User: What surface of nuclear transport factor 2 does this 65-residue minibinder cover?

Target: MDADAVAKAFVEHYYRTFDTNRPALVSLYQDGSMLTFEGQQFLGAAAIAGKLGSLPFAQCHHDINTVDCQPSGPQGGMLVFVSGSLRTGPDEHPLKFSQMFQLLPAGGNFYVQNDMFRLNYG

Starting binder: QRLSREEFEALLKEYSAVMYDGFREQARNRYPNASPEEQEARIQRLLREFAKVYREEFEEAQRLQ

Here is the predicted structure of the unmutated complex.
Amino acid sequence: MDADAVAKAFVEHYYRTFDTNRPALVSLYQDGSMLTFEGQQFLGAAAIAGKLGSLPFAQCHHDINTVDCQPSGPQGGMLVFVSGSLRTGPDEHPLKFSQMFQLLPAGGNFYVQNDMFRLNYG
Amino acid sequence: QRLSREEFEALLKEYSAVMYDGFREQARNRYPNASPEEQEARIQRLLREFAKVYREEFEEAQRLQ
Repeated sequence: MDADAVAKAFVEHYYRTFDTNRPALVSLYQDGSMLTFEGQQFLGAAAIAGKLGSLPFAQCHHDINTVDCQPSGPQGGMLVFVSGSLRTGPDEHPLKFSQMFQLLPAGGNFYVQNDMFRLNYG
Repeated sequence: QRLSREEFEALLKEYSAVMYDGFREQARNRYPNASPEEQEARIQRLLREFAKVYREEFEEAQRLQ
């Protein structure tokens, strides 16, 4: 299987879900998952979902520019590094962002073990 | 657009319904041998944690405006 194709499919699914049904993202995280969002850490699917749901993005659209991936350890994991822009409303200027996911395999699929998000200010 | 407190609470209720289904499925898959009472207790604990973090982060965002 082409790792780039897997990473791009995950990224497409993640941001479509974020932009159209954000609370459903909880299914991608587990008890041991960690999110660092602009330097603040949230541990576990419940806390992560709480943070993501609280974001003041009334309308949200991610435009993805780059997706890189590489193996993460010997157990079939994958690091995915994303750059792109995020609009938080129909008249808002895009905000540049970077996001890293560490995907680990479970039950024939992947879940997010680590997630790091940062707005890029220049 | 800043959400009113009424809109925020309505979204919390809507999100909690989605969260309940997700947490129930996770509990059934990861802890299949737990009793129905234990499964429900886990779901409710996770919902309380979700709501707590959701409210804390919303309140913090409001203070920073």

Advisor: It covers a mostly helical patch. The binder's first helix lies over target P23 and V26, while its second follows target A46 to S54, a stretch rich in alanine and glycine, and reaches F42 on a strand. All structures and outcomes here are computed, with none measured. Each variant is compared with the reference, the best design so far, initially the starting binder.

User: What do the swaps Y54H and E57R do? Binder Y54 rests on target G50, G53 and S54, while E57 touches target F42 and forms a salt bridge with K51.

Advisor: Predicted affinity decreases sharply, and the model cannot place the binder reliably. Arginine may be repelled by target K51, though histidine could share the blame.

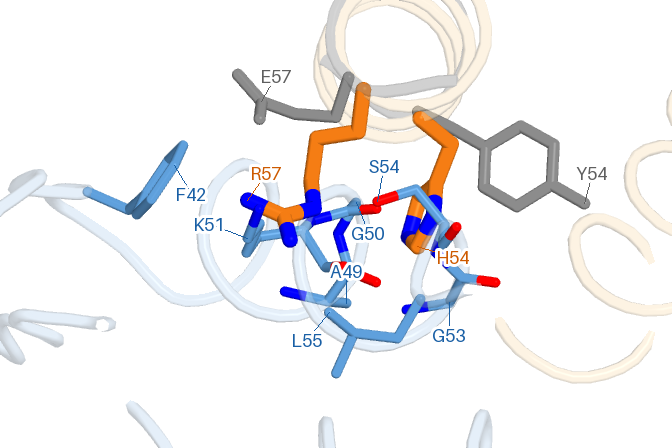
Y54H and E57R laid onto the reference pose near target F42, G50, K51 and S54, with old side chains gray, new ones orange and target residues blue. In every panel, a dashed line is a polar contact in that particular model; the discussion ignores those that don't recur across predictions.

User: What about R30L with V53Y? Binder R30 grazes target Q30 and D31, and V53 sits against target F42, A47 and G50.

Advisor: This variant is far less likely to bind, by the model. No dependable pose emerges. Tyrosine may be too large for the valine's space, but its effect is not separated from that of R30L.

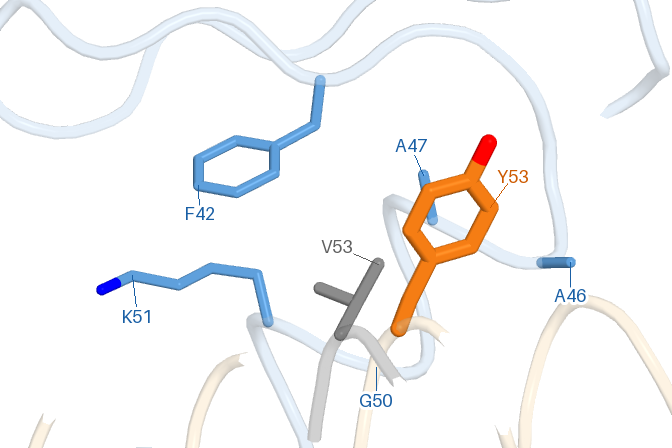
V53Y beside target F42, A47 and G50.

User: And V18Y alone, where the valine touches target P23?

Advisor: Predicted affinity decreases. The binder's placement becomes uncertain, so contacts offer no explanation; perhaps a bulky ring fits poorly against the proline.

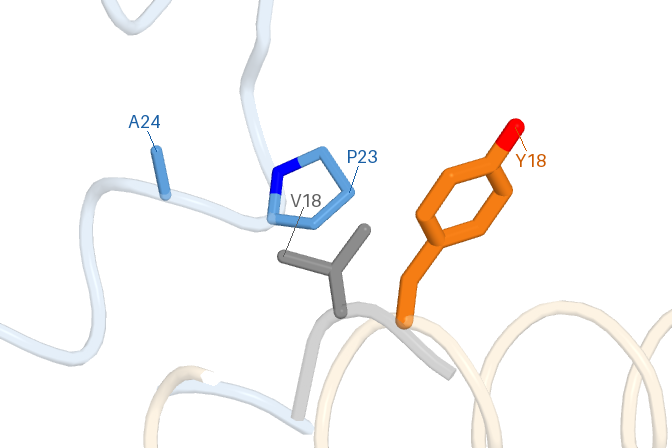
V18Y near target P23 and A24.

User: How do L46N and F58W fare? Binder L46 lies against target A46, and F58 only brushes target S54.

Advisor: By the model, binding is much more likely, and this variant becomes the reference. N46 still meets target A46, while W58 has no consistent target contact. Binder E49, V53 and E57 gain contacts with target A47, K51 and S54 respectively, and Y54 leaves target G50. The second helix may settle more favorably, but neither swap can be credited alone.

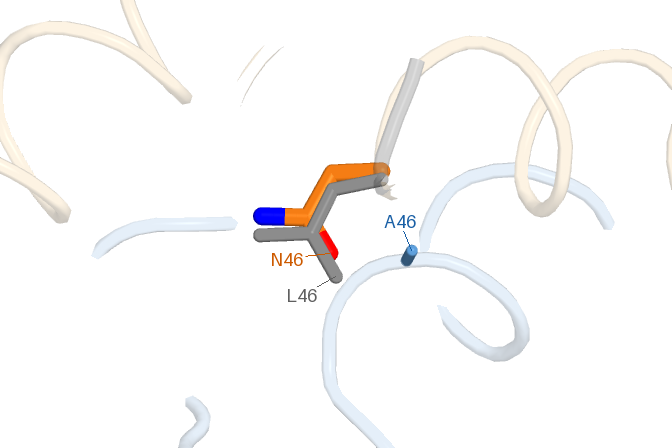
L46N next to target A46.

User: What follows from Y15W and E49D? Binder Y15 contacts target P23 and G53, and E49 contacts target A46 and A47.

Advisor: There is a large decrease in predicted affinity. W15 keeps the tyrosine's partners and adds target R22, whereas D49 hardly reaches A46. The shorter acid may give up useful packing, or tryptophan may fit awkwardly despite its added contact.

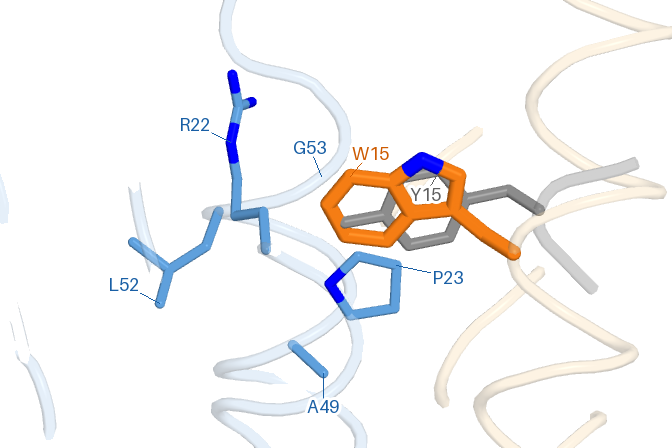
Y15W among target R22, P23 and G53.

User: Binder F23 lies across target V26 and A46. What does F23Q do?

Advisor: It makes binding far less likely in the model, which finds no convincing pose. Polar glutamine is probably a poor substitute for an aromatic ring covering these nonpolar side chains.

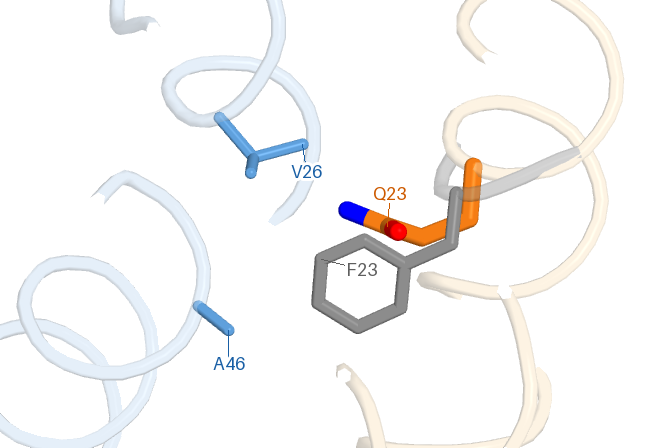
F23Q laid onto the reference pose beside target V26 and A46.

User: How about Q26R with E49D? Binder Q26 hydrogen-bonds to the backbone of target V26 and Y29, and E49 rests on target A46 and A47.

Advisor: Modelled affinity decreases. R26 trades the backbone bonds for a salt bridge with target D31, and D49 again only skims A46. Both variants containing E49D lose ground, which casts suspicion on that swap without isolating it.

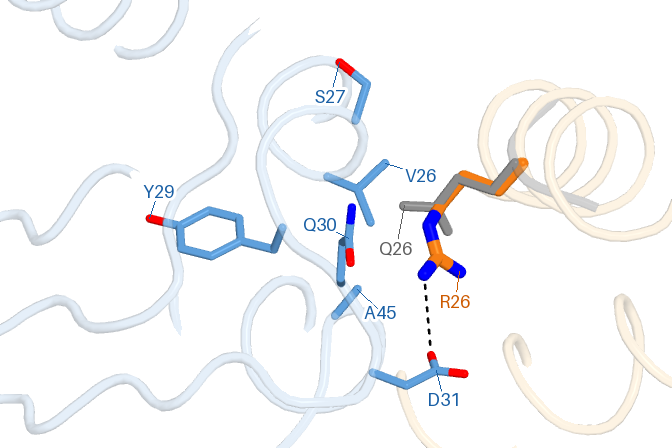
Q26R near target V26, Y29 and D31.

User: What about N46M and V53Y? Binder N46 touches target A46, and V53 nestles among target F42, A47, G50 and K51.

Advisor: Predicted affinity decreases steeply, with no trustworthy pose. V53Y has now fared badly with different partner swaps, suggesting that a large ring crowds this close approach to the target helix.

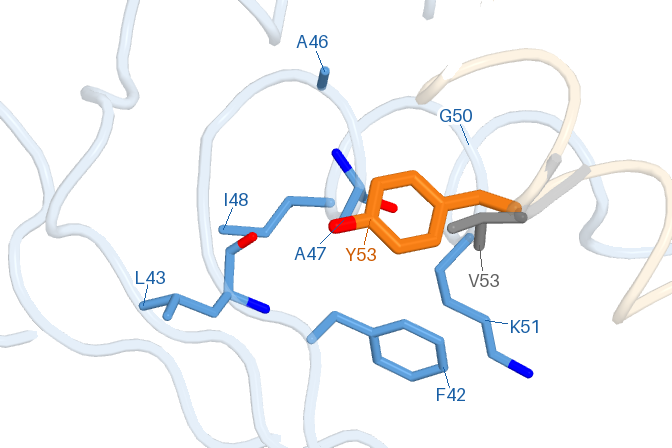
V53Y laid onto the reference pose among target F42, A47, G50 and K51.

User: And Y54F with E57A? Binder Y54 now meets target G53 and S54, while E57 touches S54 and pairs with the charge of target K51.

Advisor: The model makes this variant much less likely to bind. F54 retains the tyrosine's contacts, but A57 loses K51 and scarcely reaches S54. The missing salt bridge is the likelier cause, although removing the tyrosine hydroxyl may also matter.

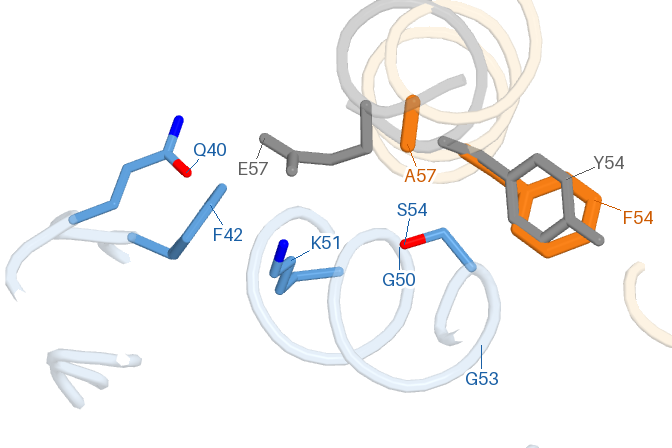
Y54F and E57A facing target F42, K51, G53 and S54.

User: What does M19V do, given that the methionine sits on target P23 and V26?

Advisor: Predicted affinity increases, and M19V joins the reference. Valine keeps the same partners, while binder V18 gains target A24 and Y54 regains target G50. A compact, less flexible side chain may let the helices seat more closely.

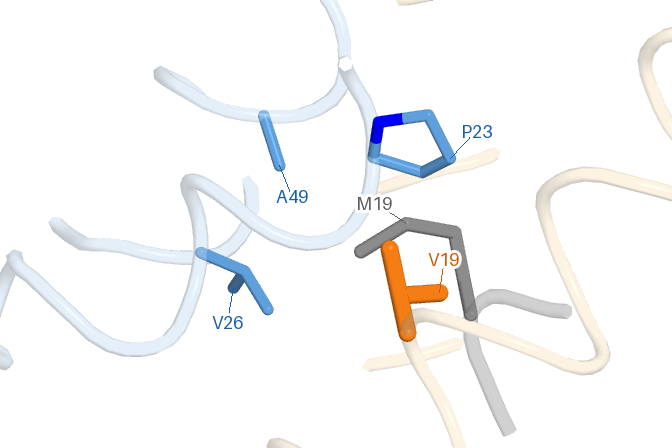
M19V beside target P23, V26 and A49.

User: What happens with R30P and F50V? Binder R30 lightly touches target Q30, and F50 covers target A49 and G50.

Advisor: Binding becomes far less likely, by the model. P30 has no lasting target contact, and V50 meets target A46 and A49 but leaves G50. Binder Y15 gains hydrogen bonds to the target backbone, while V18 loses target A24. Proline may disturb the first helix, and valine may cover this flat surface less well than a ring.

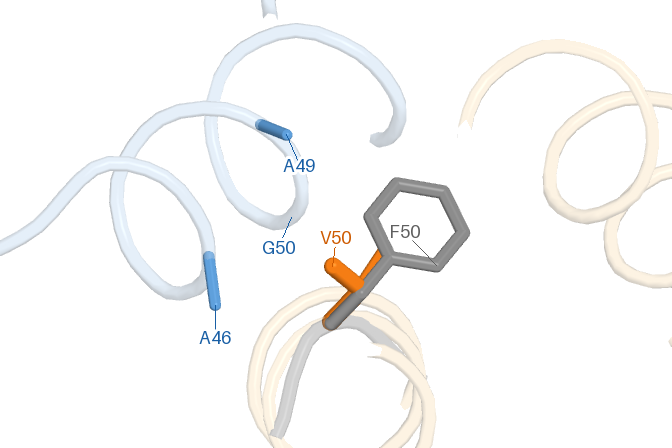
F50V over target A46, A49 and G50.

User: How about D21E and Y54M? Binder D21 has no stable target contact, and Y54 lies along target G50, G53 and S54.

Advisor: The model rates this variant more likely to bind, so both swaps enter the reference. M54 keeps the tyrosine's partners, E21 stays out of steady contact, and binder V53 loses target K51. Flexible methionine may follow the shallow surface better, but the contacts do not settle it, and glutamate could help by favoring a helix.

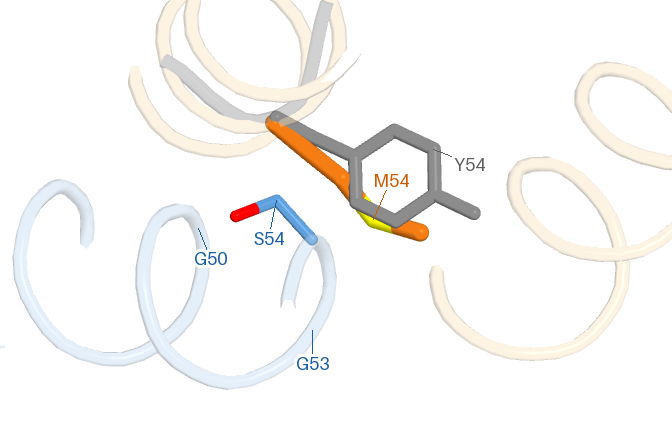
Y54M along target G50, G53 and S54.

User: What of V18R with F23Y? Binder V18 touches target P23 and A24, and F23 spans target V26 and A46.

Advisor: Predicted affinity is about unchanged, and the reference stays. R18 keeps target P23 and hydrogen-bonds to N21; Y23 keeps target V26 and bonds to the A46 backbone. Binder Q26 shifts its backbone bonding to target S27, and binder R30 bonds to the V26 backbone. The new polar contacts may merely offset those lost.

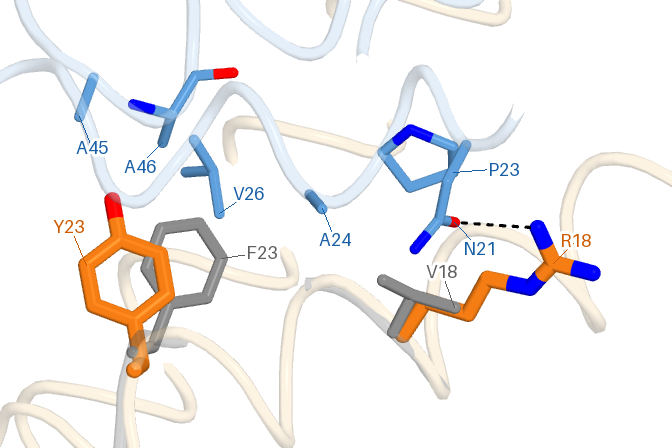
V18R and F23Y near target N21, P23, V26 and A46.

User: And Y15L with M54Y? Binder Y15 rests on target P23 and G53, and M54 on target G50, G53 and S54.

Advisor: Computed affinity decreases greatly. L15 keeps the same partners, while Y54 misses target G50. Leucine may fill less space than the ring it replaces, and restoring tyrosine at 54 may undo some of the earlier gain.

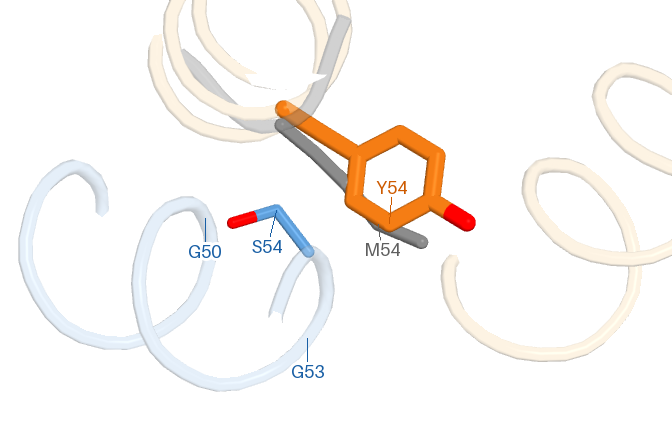
M54Y beside target G50, G53 and S54.

User: What do V19M and E49W give? Binder V19 contacts target P23 and V26, and E49 now touches target A46.

Advisor: They give a design that is much less likely to bind, by the model. M19 adds target A49 and W49 adds target A47, so lost contacts do not explain it. V19M reverses a favorable swap, and tryptophan may bring further crowding.

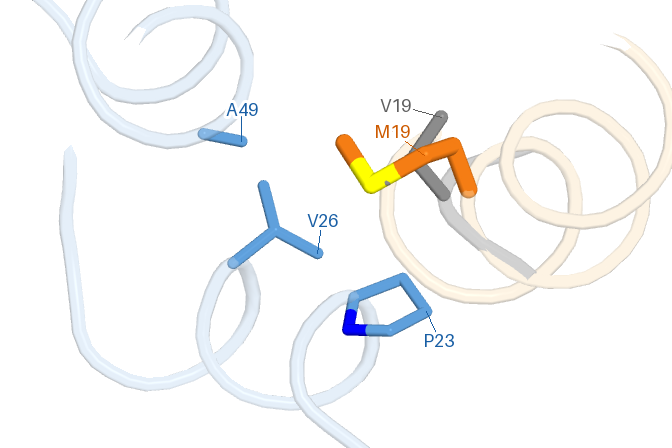
V19M near target P23, V26 and A49.

User: How does Q26N fare, where glutamine hydrogen-bonds to the backbone of target V26 and Y29?

Advisor: Predicted affinity holds roughly level, and the reference keeps Q26. The shorter asparagine only brushes those residues. The hydrogen bonds apparently add little net benefit, perhaps because water can satisfy the same groups.

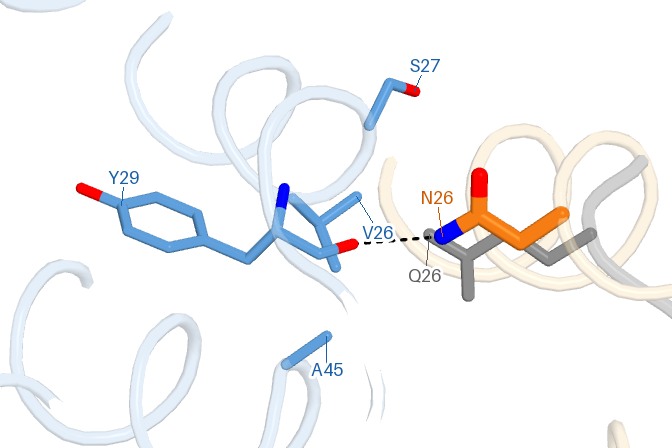
Q26N next to target V26 and Y29.

User: What about F23V and F50H? Binder F23 covers target V26 and A46, and F50 covers target A49 and G50.

Advisor: A large decrease in predicted affinity follows. The binder adopts a different pose, with V23 on target Q41 and L43. H50 lies against target G32, M34 and L43, hydrogen-bonding to Q113 and the G32 backbone. Losing both phenylalanines probably removes the nonpolar anchor for the original site.

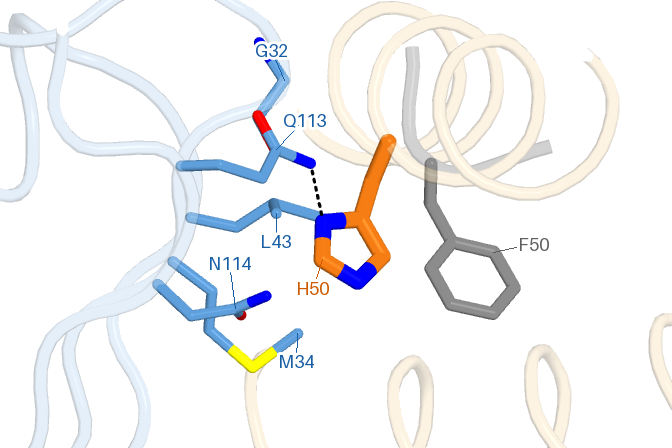
F50H near target G32, M34, L43 and Q113, with the old binder laid onto the new pose.

User: Which design ranks highest overall?

Advisor: The reference carrying M19V, D21E, L46N, Y54M and F58W does. It has a confidently modelled interface and is predicted to be far more likely to bind than the start.

Final binder: QRLSREEFEALLKEYSAVVYEGFREQARNRYPNASPEEQEARIQRNLREFAKVMREEWEEAQRLQ

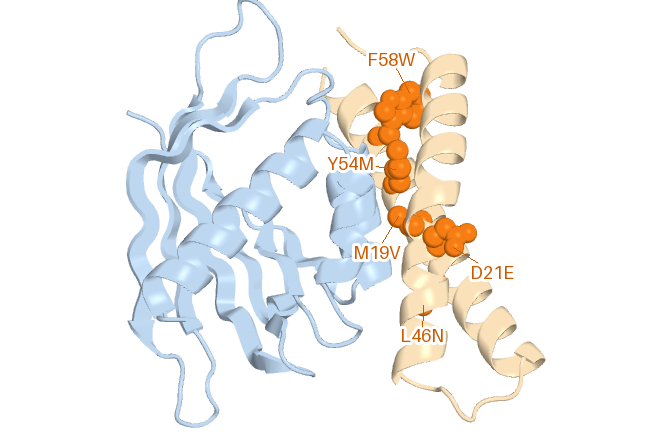
The whole final complex, with the target pale blue, the binder pale orange and side chains that differ from the start as orange spheres.

User: What does this target want from a binder?

Advisor: The predictions favor close nonpolar cover of its small side chains. On the binder's first helix, that means an aromatic ring at 23 over target V26 and A46, and compact valines at 18 and 19 around target P23. Single swaps support these choices, and also suggest that binder 26 accepts either glutamine or asparagine.

The other preferences rest on paired swaps and are less certain. They are binder Y15 against target P23 and G53, E49 reaching target A46, F50 over target A49 and G50, a small V53 beside target F42, a flexible M54 along target G50 to S54, and an acidic E57 for target K51.

The predictions argue against tyrosine at binder 18 or 53, methionine at 19, giving up the phenyl rings at 23 and 50, shortening E49, and removing or reversing the charge at 57. They favor side chains that fit the available space over those that simply touch more of the target.